Engineer: The surface this antibody Fv covers is a patch of helices and adjoining loops on S-adenosylmethionine decarboxylase proenzyme from Pseudomonadota.

Target: MDDAKRDPGPTTPTVAVPAFAPGLHLLADFWDCRGLRDAEGIERALRKAADACGATVLAVTLHGFGDTGGITGVALLAESHISIHTWPETGYAALDIFMCGRCDPRRAVPVLETHFAPGRVTVSEHRRG

Starting design: VH: EVQLQQSGAELVKPGASVKLSCTASGFTFTDSFIHWVKQRPEQGLEWIGRIAPEFGRTKYDPKFQGKATITADTSSNSAYLQLSSLTSEDTAVYYCSREVDVFGMLYWGQGTLVTVSA VL: DIQMTQSPSSLSASLGGKVTITCKASQDVFYALAWYQHKPGKGPRLLIHYADDLEPGIPSRFSGSGSGRDYSFSISNLEPEDIATYYCLQGRTPSTFGGGTKLEIK

This is the structural model for those sequences.
């Protein structure tokens, strides 16, 4: 991964440049979860999490893996997405929640946390744009 | 057929301990919770605690910490509730239950009556 | 600890009528709310989970709704078999039952 090294250059423009901030992206790690094989429950959780953020759900697509019962999927939103991938064999779920600036993706976290009942949670925030 | 079969009624003295069992048939324990619920005569229902049987992780209502110990044995498809230092307040019917859907205890055992009497 | 306030504690209603029971939580429970029917001599029966999701086999005259701290449960077209005590349960940890509602039908 190349992380950009910023070189500000020798001059500063006199014209204000409009800020571009398409949204906030959360990466959430949940350990020791329940419900990681339950596609129907996961779909409900994603829809409720989107509703808590004021987002509009366009579609939910989930795929189950036959060997572990793990689920991967996404809720497509008018405001972007919520994605999930579960590892029931270890009790782990990886989520990402990306929403445009008018929605607050942080409001999804307590809904998802309440659903999966993780023993440990970490969340990192990333501004995009 | 899914069943939760609980152990039989107990008559015990104050100060003793008792261990109740709950054995599942028709399914195996998974990543869903097994719960224990208390019903005293003329009282409502009280949640005691739950266990995630595969990983052994437990949580209790604070009122039952030190009173109740929940364990599970996935090889025998069983969960257990141990009650210690029994008093008359512990006289109740105790239910085990299993979540099927999140936030839904669909399957319930028949209940075990514990009577604490001198 | 989350306290659940269930209202009313008892109801009397006519056959074919409608009743509504409410549960208010001391904190947001994020849709983690289930409704149970409890009859003497039997274990509780799950009716609704996740606030509004009706269990398979439960008649559609039972319904649930709510969000945040405020949840409601209704039975329409009351039948004699509906005589029971009804409980809400909030599903965060530790979980908490409401105080119950005894339903009588006259």
């Amino acid at each position: 991964m190349d992380d950009a090294k910023r070189d500000p250059g020798p001059t500063t423009p006199t014209v204000a440049v409009p800020a571009f901030a398409p949204g906030l992206h959360l990466l959430a790690d949940f350990w020791d979860c329940r419900g990681l094989r339950d596609a129907e429950g996961i779909e409900r959780a994603l829809r409720k999490a989107a509703d808590a953020c004021g987002a509009t759900v366009l579609a939910v697509t989930l795929h189950g893996f036959g060997d572990t019962g793990g689920i991967t999927g996404v809720a497509l939103l008018a405001e972007s997405h919520i994605s999930i991938h579960t590892w029931p064999e270890t009790g782990y779920a990886a989520l990402d929640i990306f929403m445009c600036g008018r929605c607050d993706p942080r409001r999804a976290v307590p809904v998802l946390e309440t659903h999966f009942a993780p023993g440990r949670v970490t969340v990192s925030e990333h501004r995009r744009g | 057929e899914v069943q939760l079969q609980q152990s039989g009624a107990e008559l015990v003295k104050p100060g003793a301990s008792v261990k109740l069992s709950c054995t599942a048939s028709g399914f195996t324990f998974t990543d869903s919770f097994i719960h224990w619920v208390k019903q005293r005569p003329e009282q409502g229902l009280e949640w005691i605690g739950r266990i995630a049987p595969e990983f052994g992780r437990t949580k209790y209502d604070p009122k039952f910490q030190g009173k109740a110990t929940i364990t599970a044995d996935t090889s025998s498809n069983s969960a257990y509730l141990q009650l210690s230092s029994l008093t008359s307040e512990d006289t109740a019917v105790y239910y085990c239950s299993r979540e099927v859907d999140v936030f839904g205890m669909l399957y319930w055992g028949q209940g075990t009556l514990v009577t604490v009497s001198a | 600890d989350i306290q659940m306030t269930q209202s009313p504690s008892s109801l009397s209603a006519s056959l074919g009528g409608k009743v509504t029971i409410t549960c208010k939580a001391s904190q947001d429970v994020f849709y983690a709310l289930a409704w149970y029917q409890h009859k003497p001599g039997k274990g509780p029966r799950l009716l609704i989970h996740y606030a509004d999701d009706l269990e398979p086999g439960i008649p559609s005259r039972f319904s649930g709704s709510g969000s945040g701290r405020d949840y409601s449960f209704s039975i329409s077209n009351l039948e004699p078999e509906d005589i029971a005590t009804y409980y809400c349960l909030q599903g965060r940890t530790p979980s908490t039952f409401g105080g119950g509602t005894k339903l009588e039908i006259k």

Analyst: All structures and binding outcomes here are computed, not measured. Numbering runs sequentially along each chain, and residues without a heavy or light label are the target's. The heavy chain sits mainly over the loop carrying D32 and R34, the light chain over helical R44 and K48, and they meet at T114 and H115. Each round builds on the reference, the best design so far.

Engineer: Is binding lost with heavy D31->W + heavy F55->W + heavy R57->D?

Analyst: Yes, predicted binding declines. The pose shifts, heavy W55 moves from G91 to R34, and heavy W31 finds no steady partner. Heavy R57's hydrogen bond to the D32 backbone disappears, and an aspartate probably suits that acidic neighbour poorly.

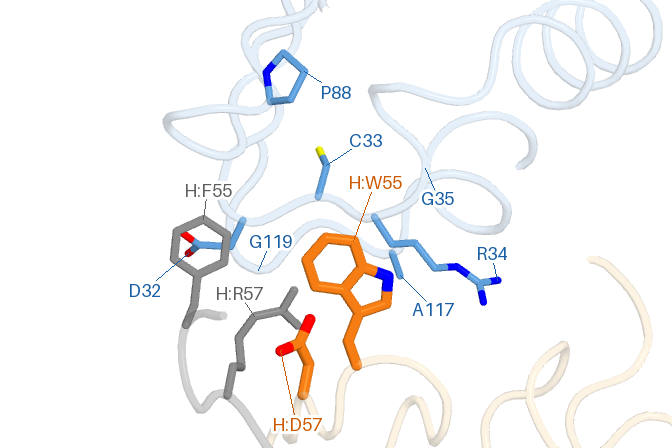
Heavy R57->D and heavy F55->W near D32 and R34, with old side chains gray, new ones orange and target residues blue. In every panel, a dashed line is a polar contact in that particular model; the text counts only contacts that most of the models share.

Engineer: Assume heavy D101->E + heavy V102->S + heavy F103->G are introduced. Does binding drop?

Analyst: Yes, it's predicted to drop. Heavy E101 lies against G35, relieving a like-charge approach to D38. But this CDR-H3 loop gives up its packing on T114 and H115, which may cost more.

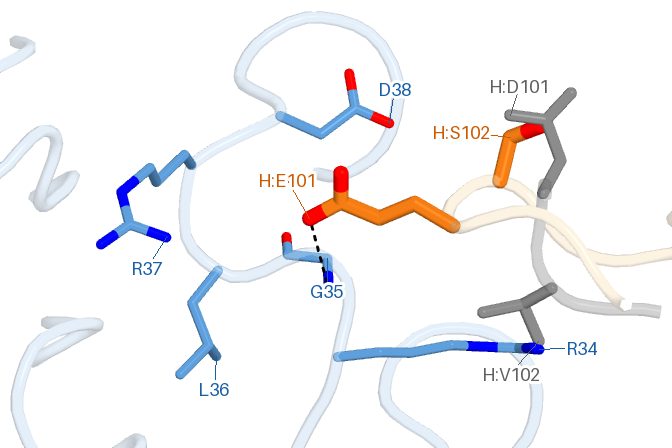
Heavy D101->E and heavy V102->S near R34, G35 and D38, with the old binder overlaid on the new pose.

Engineer: Briefly, what is the expected effect of heavy F103->Q + light Y50->D + light G91->R?

Analyst: Binding is expected to diminish sharply, and no reliable pose emerges. In the reference, heavy F103 covers T114 and H115, while light Y50 rests on R44 and K48 and hydrogen-bonds to H115. Removing both rings plausibly undermines that region.

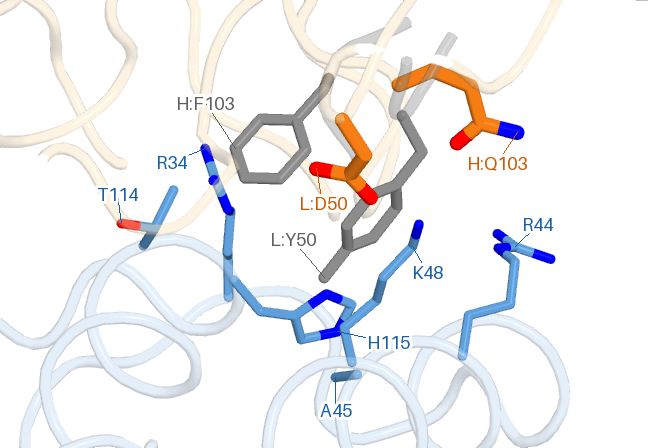
Light Y50->D and heavy F103->Q near R44, K48, T114 and H115.

Engineer: Does heavy R50->I + heavy V102->N + light Y31->A compromise recognition?

Analyst: Yes, severely, in the prediction. The side chains replaced include heavy V102, lying on R34 and H115, and light Y31, lying on K48. The variant's placement is too uncertain to say what succeeds them.

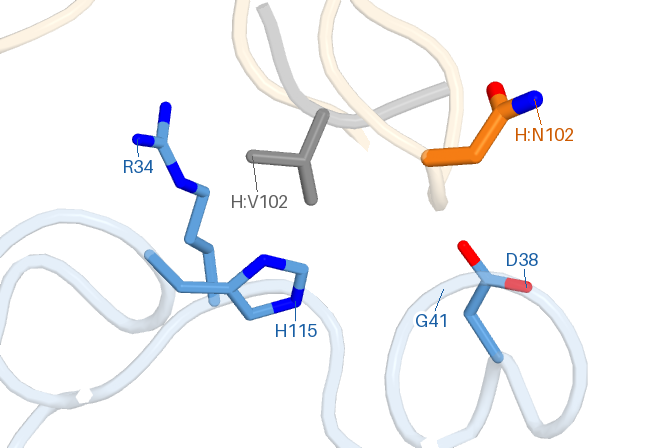
Heavy V102->N near R34 and H115, with the variant overlaid on the earlier pose.

Engineer: Does heavy V100->K + heavy M105->L strengthen or weaken the complex?

Analyst: It's predicted to weaken it. Neither position steadily touches the target before or after, so contacts don't explain this.

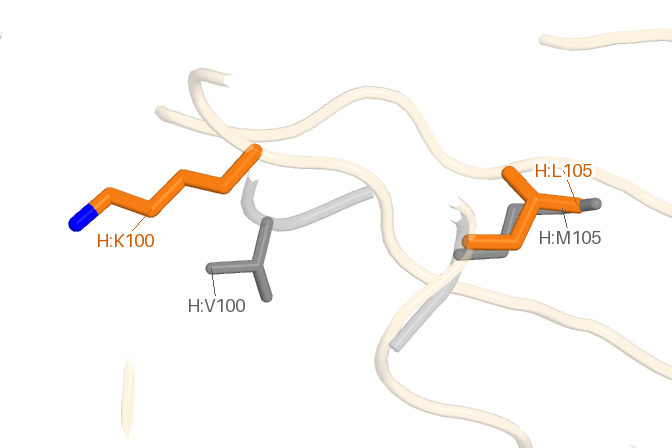
Heavy V100->K and heavy M105->L, with the old binder overlaid and no target residue close enough to draw.

Engineer: Does heavy R57->Y + heavy V102->H + light R92->I compromise binding relative to the reference?

Analyst: Yes, the predicted loss is large. Heavy Y57 still hydrogen-bonds to D32, but in the shifted pose heavy H102 only grazes R34, and light I92 loses the arginine's packing on T114.

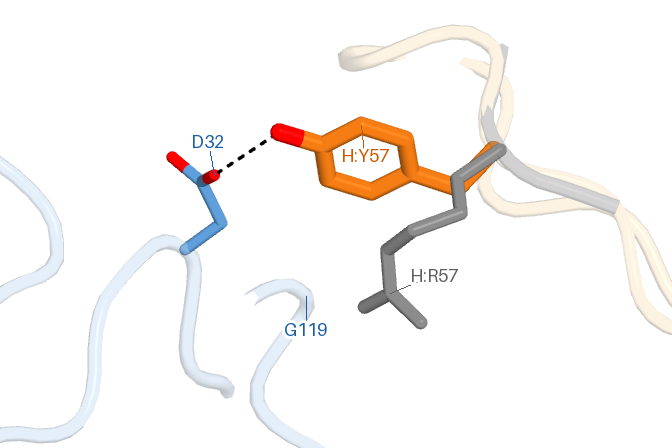
Heavy R57->Y beside D32 and G119, with the old binder overlaid.

Engineer: Is binding lost with heavy V102->L + heavy F103->G + light R92->V?

Analyst: Yes, predicted binding falls steeply. Heavy L102 takes over T114 and H115, but heavy G103 has no lasting contact and light V92 just brushes T114. The neighbouring leucine apparently cannot make up for both losses.

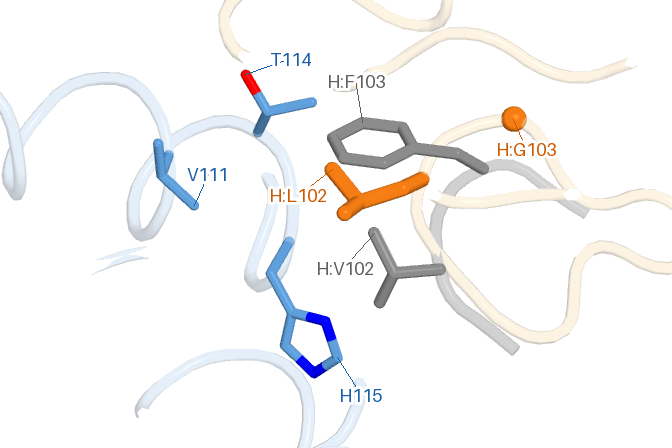
Heavy V102->L and heavy F103->G near T114 and H115, with the old binder overlaid.

Engineer: Assume heavy F103->L + light Y31->F + light G91->E. Does binding drop?

Analyst: Yes, it's predicted to drop a long way. The pose moves and none of the new side chains holds a contact. Packing from heavy 103 on T114 and H115, and from light 31 on K48, is gone.

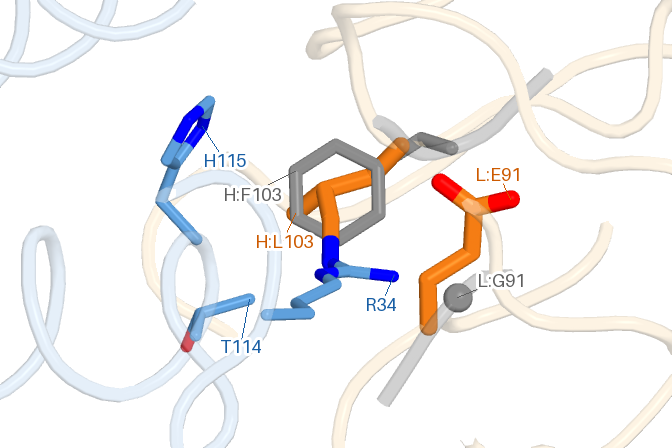
Heavy F103->L and light G91->E near R34, T114 and H115.

Engineer: In short, what should heavy F33->Y + heavy F103->Y do?

Analyst: It's expected to diminish binding. Heavy Y33 keeps A117 but loses R34, and heavy Y103 merely skims T114. The added hydroxyls may be awkward where plain rings fit.

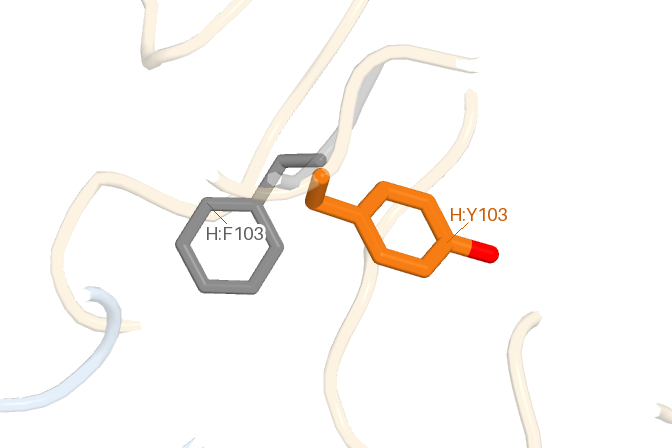
Heavy F103->Y, with the old binder overlaid and no target residue close enough to draw.

Engineer: Does heavy E99->D + heavy V100->K + light R92->V compromise recognition?

Analyst: Yes, predicted recognition suffers. Heavy D99 preserves the salt bridge to R34, but heavy K100 brings positive charge near R44, and light V92 loosens from T114. The shifted pose gains salt bridges elsewhere, yet still falls short.

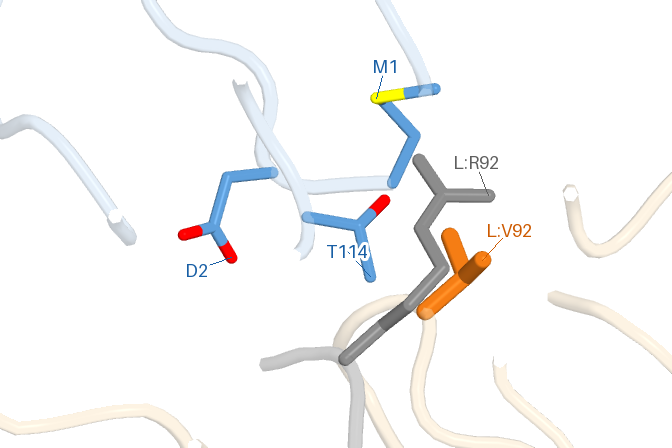
Light R92->V with M1, D2 and T114.

Engineer: Does heavy F33->V + light R92->V strengthen or weaken the complex?

Analyst: It weakens the modelled complex. Both valines are probably too short, as packing on R34, A117 and T114 fades. The altered pose also puts heavy R50 near the like-charged R34.

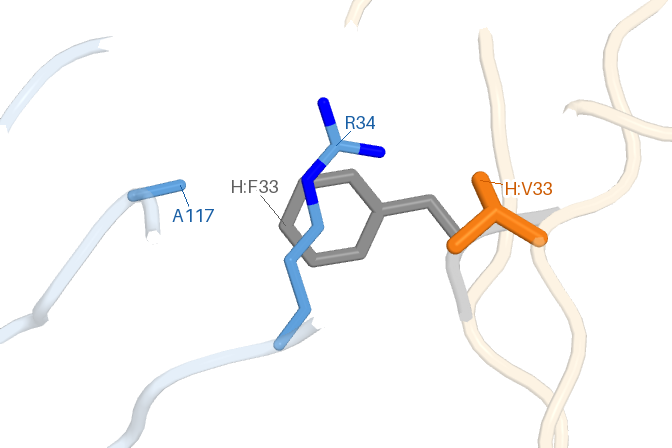
Heavy F33->V beside R34 and A117.

Engineer: Does heavy R57->Y + light Y31->W + light Y50->W compromise binding against the reference?

Analyst: Yes, greatly, as predicted here. Light W31 spreads from K48 onto D51 and A52, but light W50 loses the hydrogen bond to H115, and heavy Y57 the one to D32. Extra aromatic surface seems not to compensate.

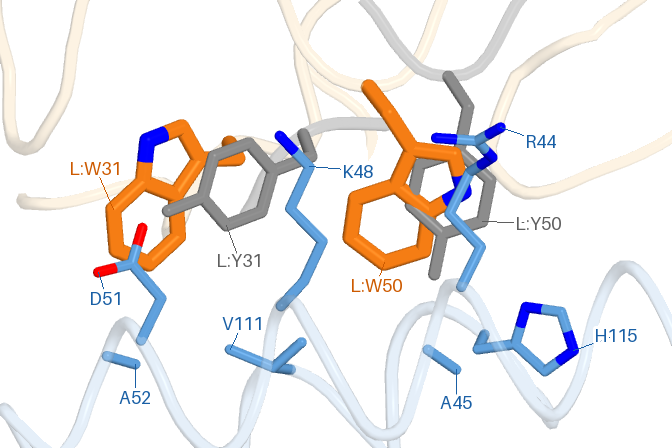
Light Y50->W and light Y31->W near R44, K48, D51 and H115.

Engineer: Is binding lost with heavy V102->S + heavy F103->G?

Analyst: Yes, predicted binding declines sharply. Firm CDR-H3 packing on R34, T114 and H115 dwindles to glancing contact. The same pair fares less badly alongside heavy D101->E, suggesting that glutamate softens the loss in this background.

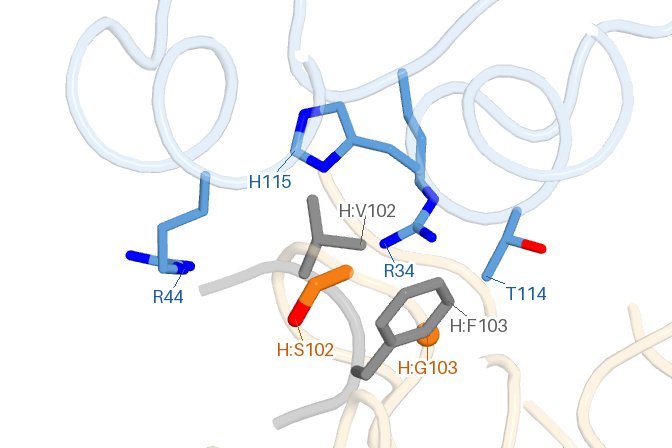
Heavy V102->S and heavy F103->G near R34, T114 and H115.

Engineer: Assume heavy V102->A + light R92->V. Does binding drop?

Analyst: Yes, it's predicted to drop. The pose shifts, and both smaller side chains only skim surfaces their predecessors rest on: R34 and H115 for heavy 102, T114 for light 92.

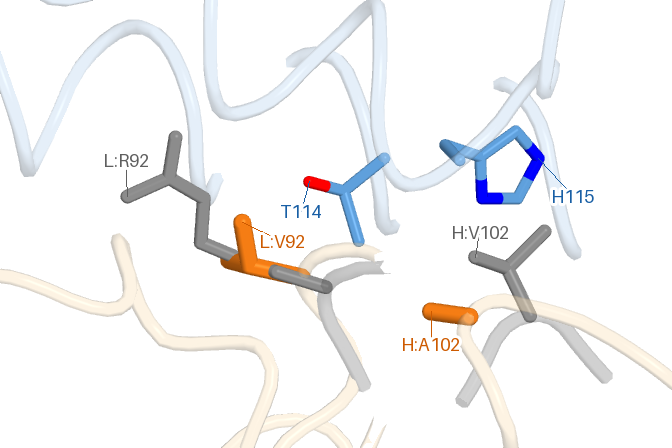
Heavy V102->A and light R92->V near T114 and H115, with the old binder overlaid.

Engineer: What is the expected effect of heavy V102->S + heavy L106->D + light Y31->F?

Analyst: It's expected to enhance binding, and all three substitutions enter the reference. In a shifted pose, light F31 extends from K48 across D51 and A52, and light D28 forms a salt bridge with R107. Heavy S102 touches only lightly and heavy D106 has no steady contact. The serine and phenylalanine both appear in earlier losses that also replace heavy F103, so context seems to matter, and no single substitution earns the credit.

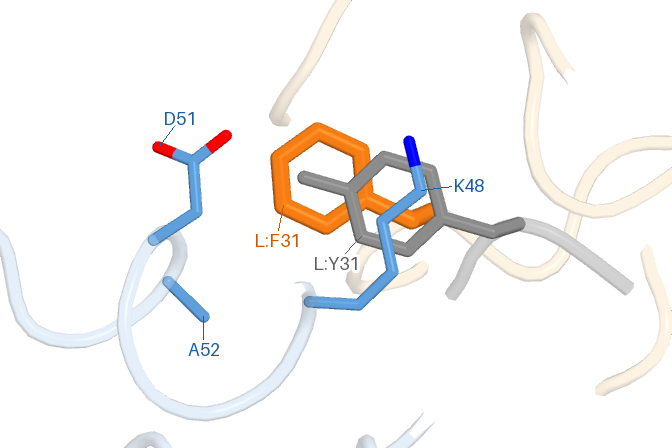
Light Y31->F beside K48, D51 and A52.

Engineer: Does heavy F33->L + heavy E54->R compromise recognition?

Analyst: No, predicted recognition improves, and both carry into the reference. Heavy L33 keeps R34 while releasing A117. Heavy R54 hydrogen-bonds to the backbone of P88 and E89, where glutamate has no steady contact; arginine is long and can donate to carbonyls. Salt bridges also appear from heavy D31 to R37 and light R92 to E113.

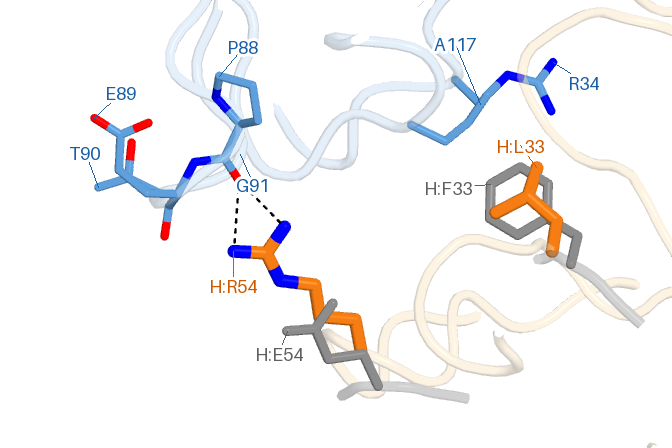
Heavy F33->L and heavy E54->R near R34, P88 and E89.

Engineer: Does heavy R54->E + light R92->V strengthen or weaken the complex?

Analyst: It's predicted to weaken it greatly, so the reference stands. The hydrogen bonds to P88 and E89 vanish, as do light R92's packing on P110 and salt bridge to E113. Either loss could contribute.

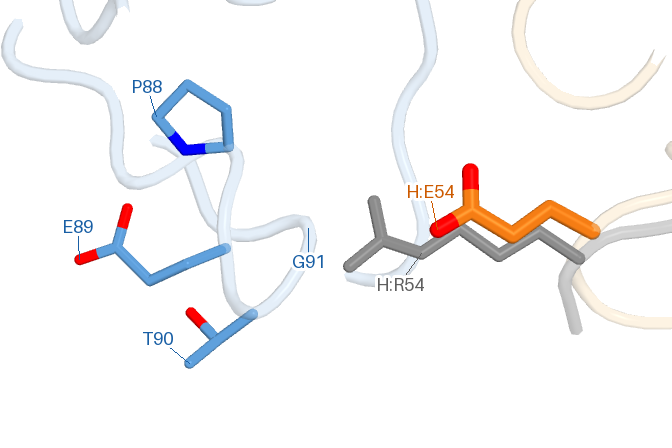
Heavy R54->E near P88 and E89.

Engineer: Which design is best overall?

Analyst: The one carrying heavy F33->L + heavy E54->R + heavy V102->S + heavy L106->D + light Y31->F. Its predicted binding is far better than the start's, with a confidently modelled interface.

Final design: VH: EVQLQQSGAELVKPGASVKLSCTASGFTFTDSLIHWVKQRPEQGLEWIGRIAPRFGRTKYDPKFQGKATITADTSSNSAYLQLSSLTSEDTAVYYCSREVDSFGMDYWGQGTLVTVSA VL: DIQMTQSPSSLSASLGGKVTITCKASQDVFFALAWYQHKPGKGPRLLIHYADDLEPGIPSRFSGSGSGRDYSFSISNLEPEDIATYYCLQGRTPSTFGGGTKLEIK

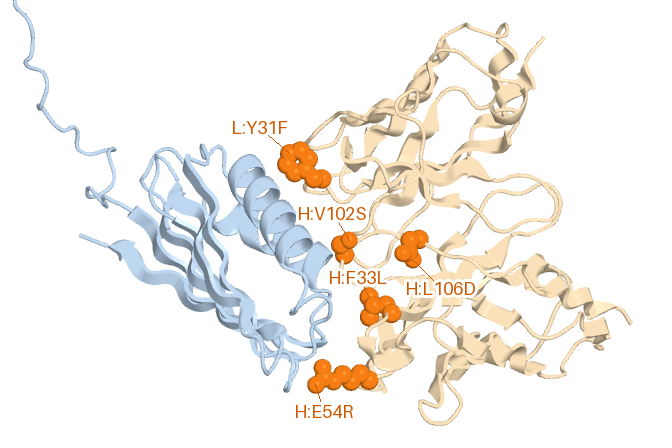
The whole final complex, with the target pale blue, the binder pale orange and side chains that differ from the start as orange spheres.

Engineer: What does this target want from a binder?

Analyst: The predictions favor complementary charges around a packed centre. Acidic heavy D31 and heavy E99 meet R37 and R34, while light D28, light D52 and light D53 meet R107, K48 and R44. Arginines suit heavy 54 at the P88 and E89 backbone, heavy 57 at D32, and light 92 at E113. For packing, they favor heavy F103 on T114, light Y50 hydrogen-bonded to H115, light F30 on P110, light F31 along K48 to A52, and heavy L33 on R34.

They disfavor replacing heavy F103, heavy R57, light Y50 or light R92, or putting lysine at heavy 100. Those changes always come with other substitutions, so individual blame remains an inference.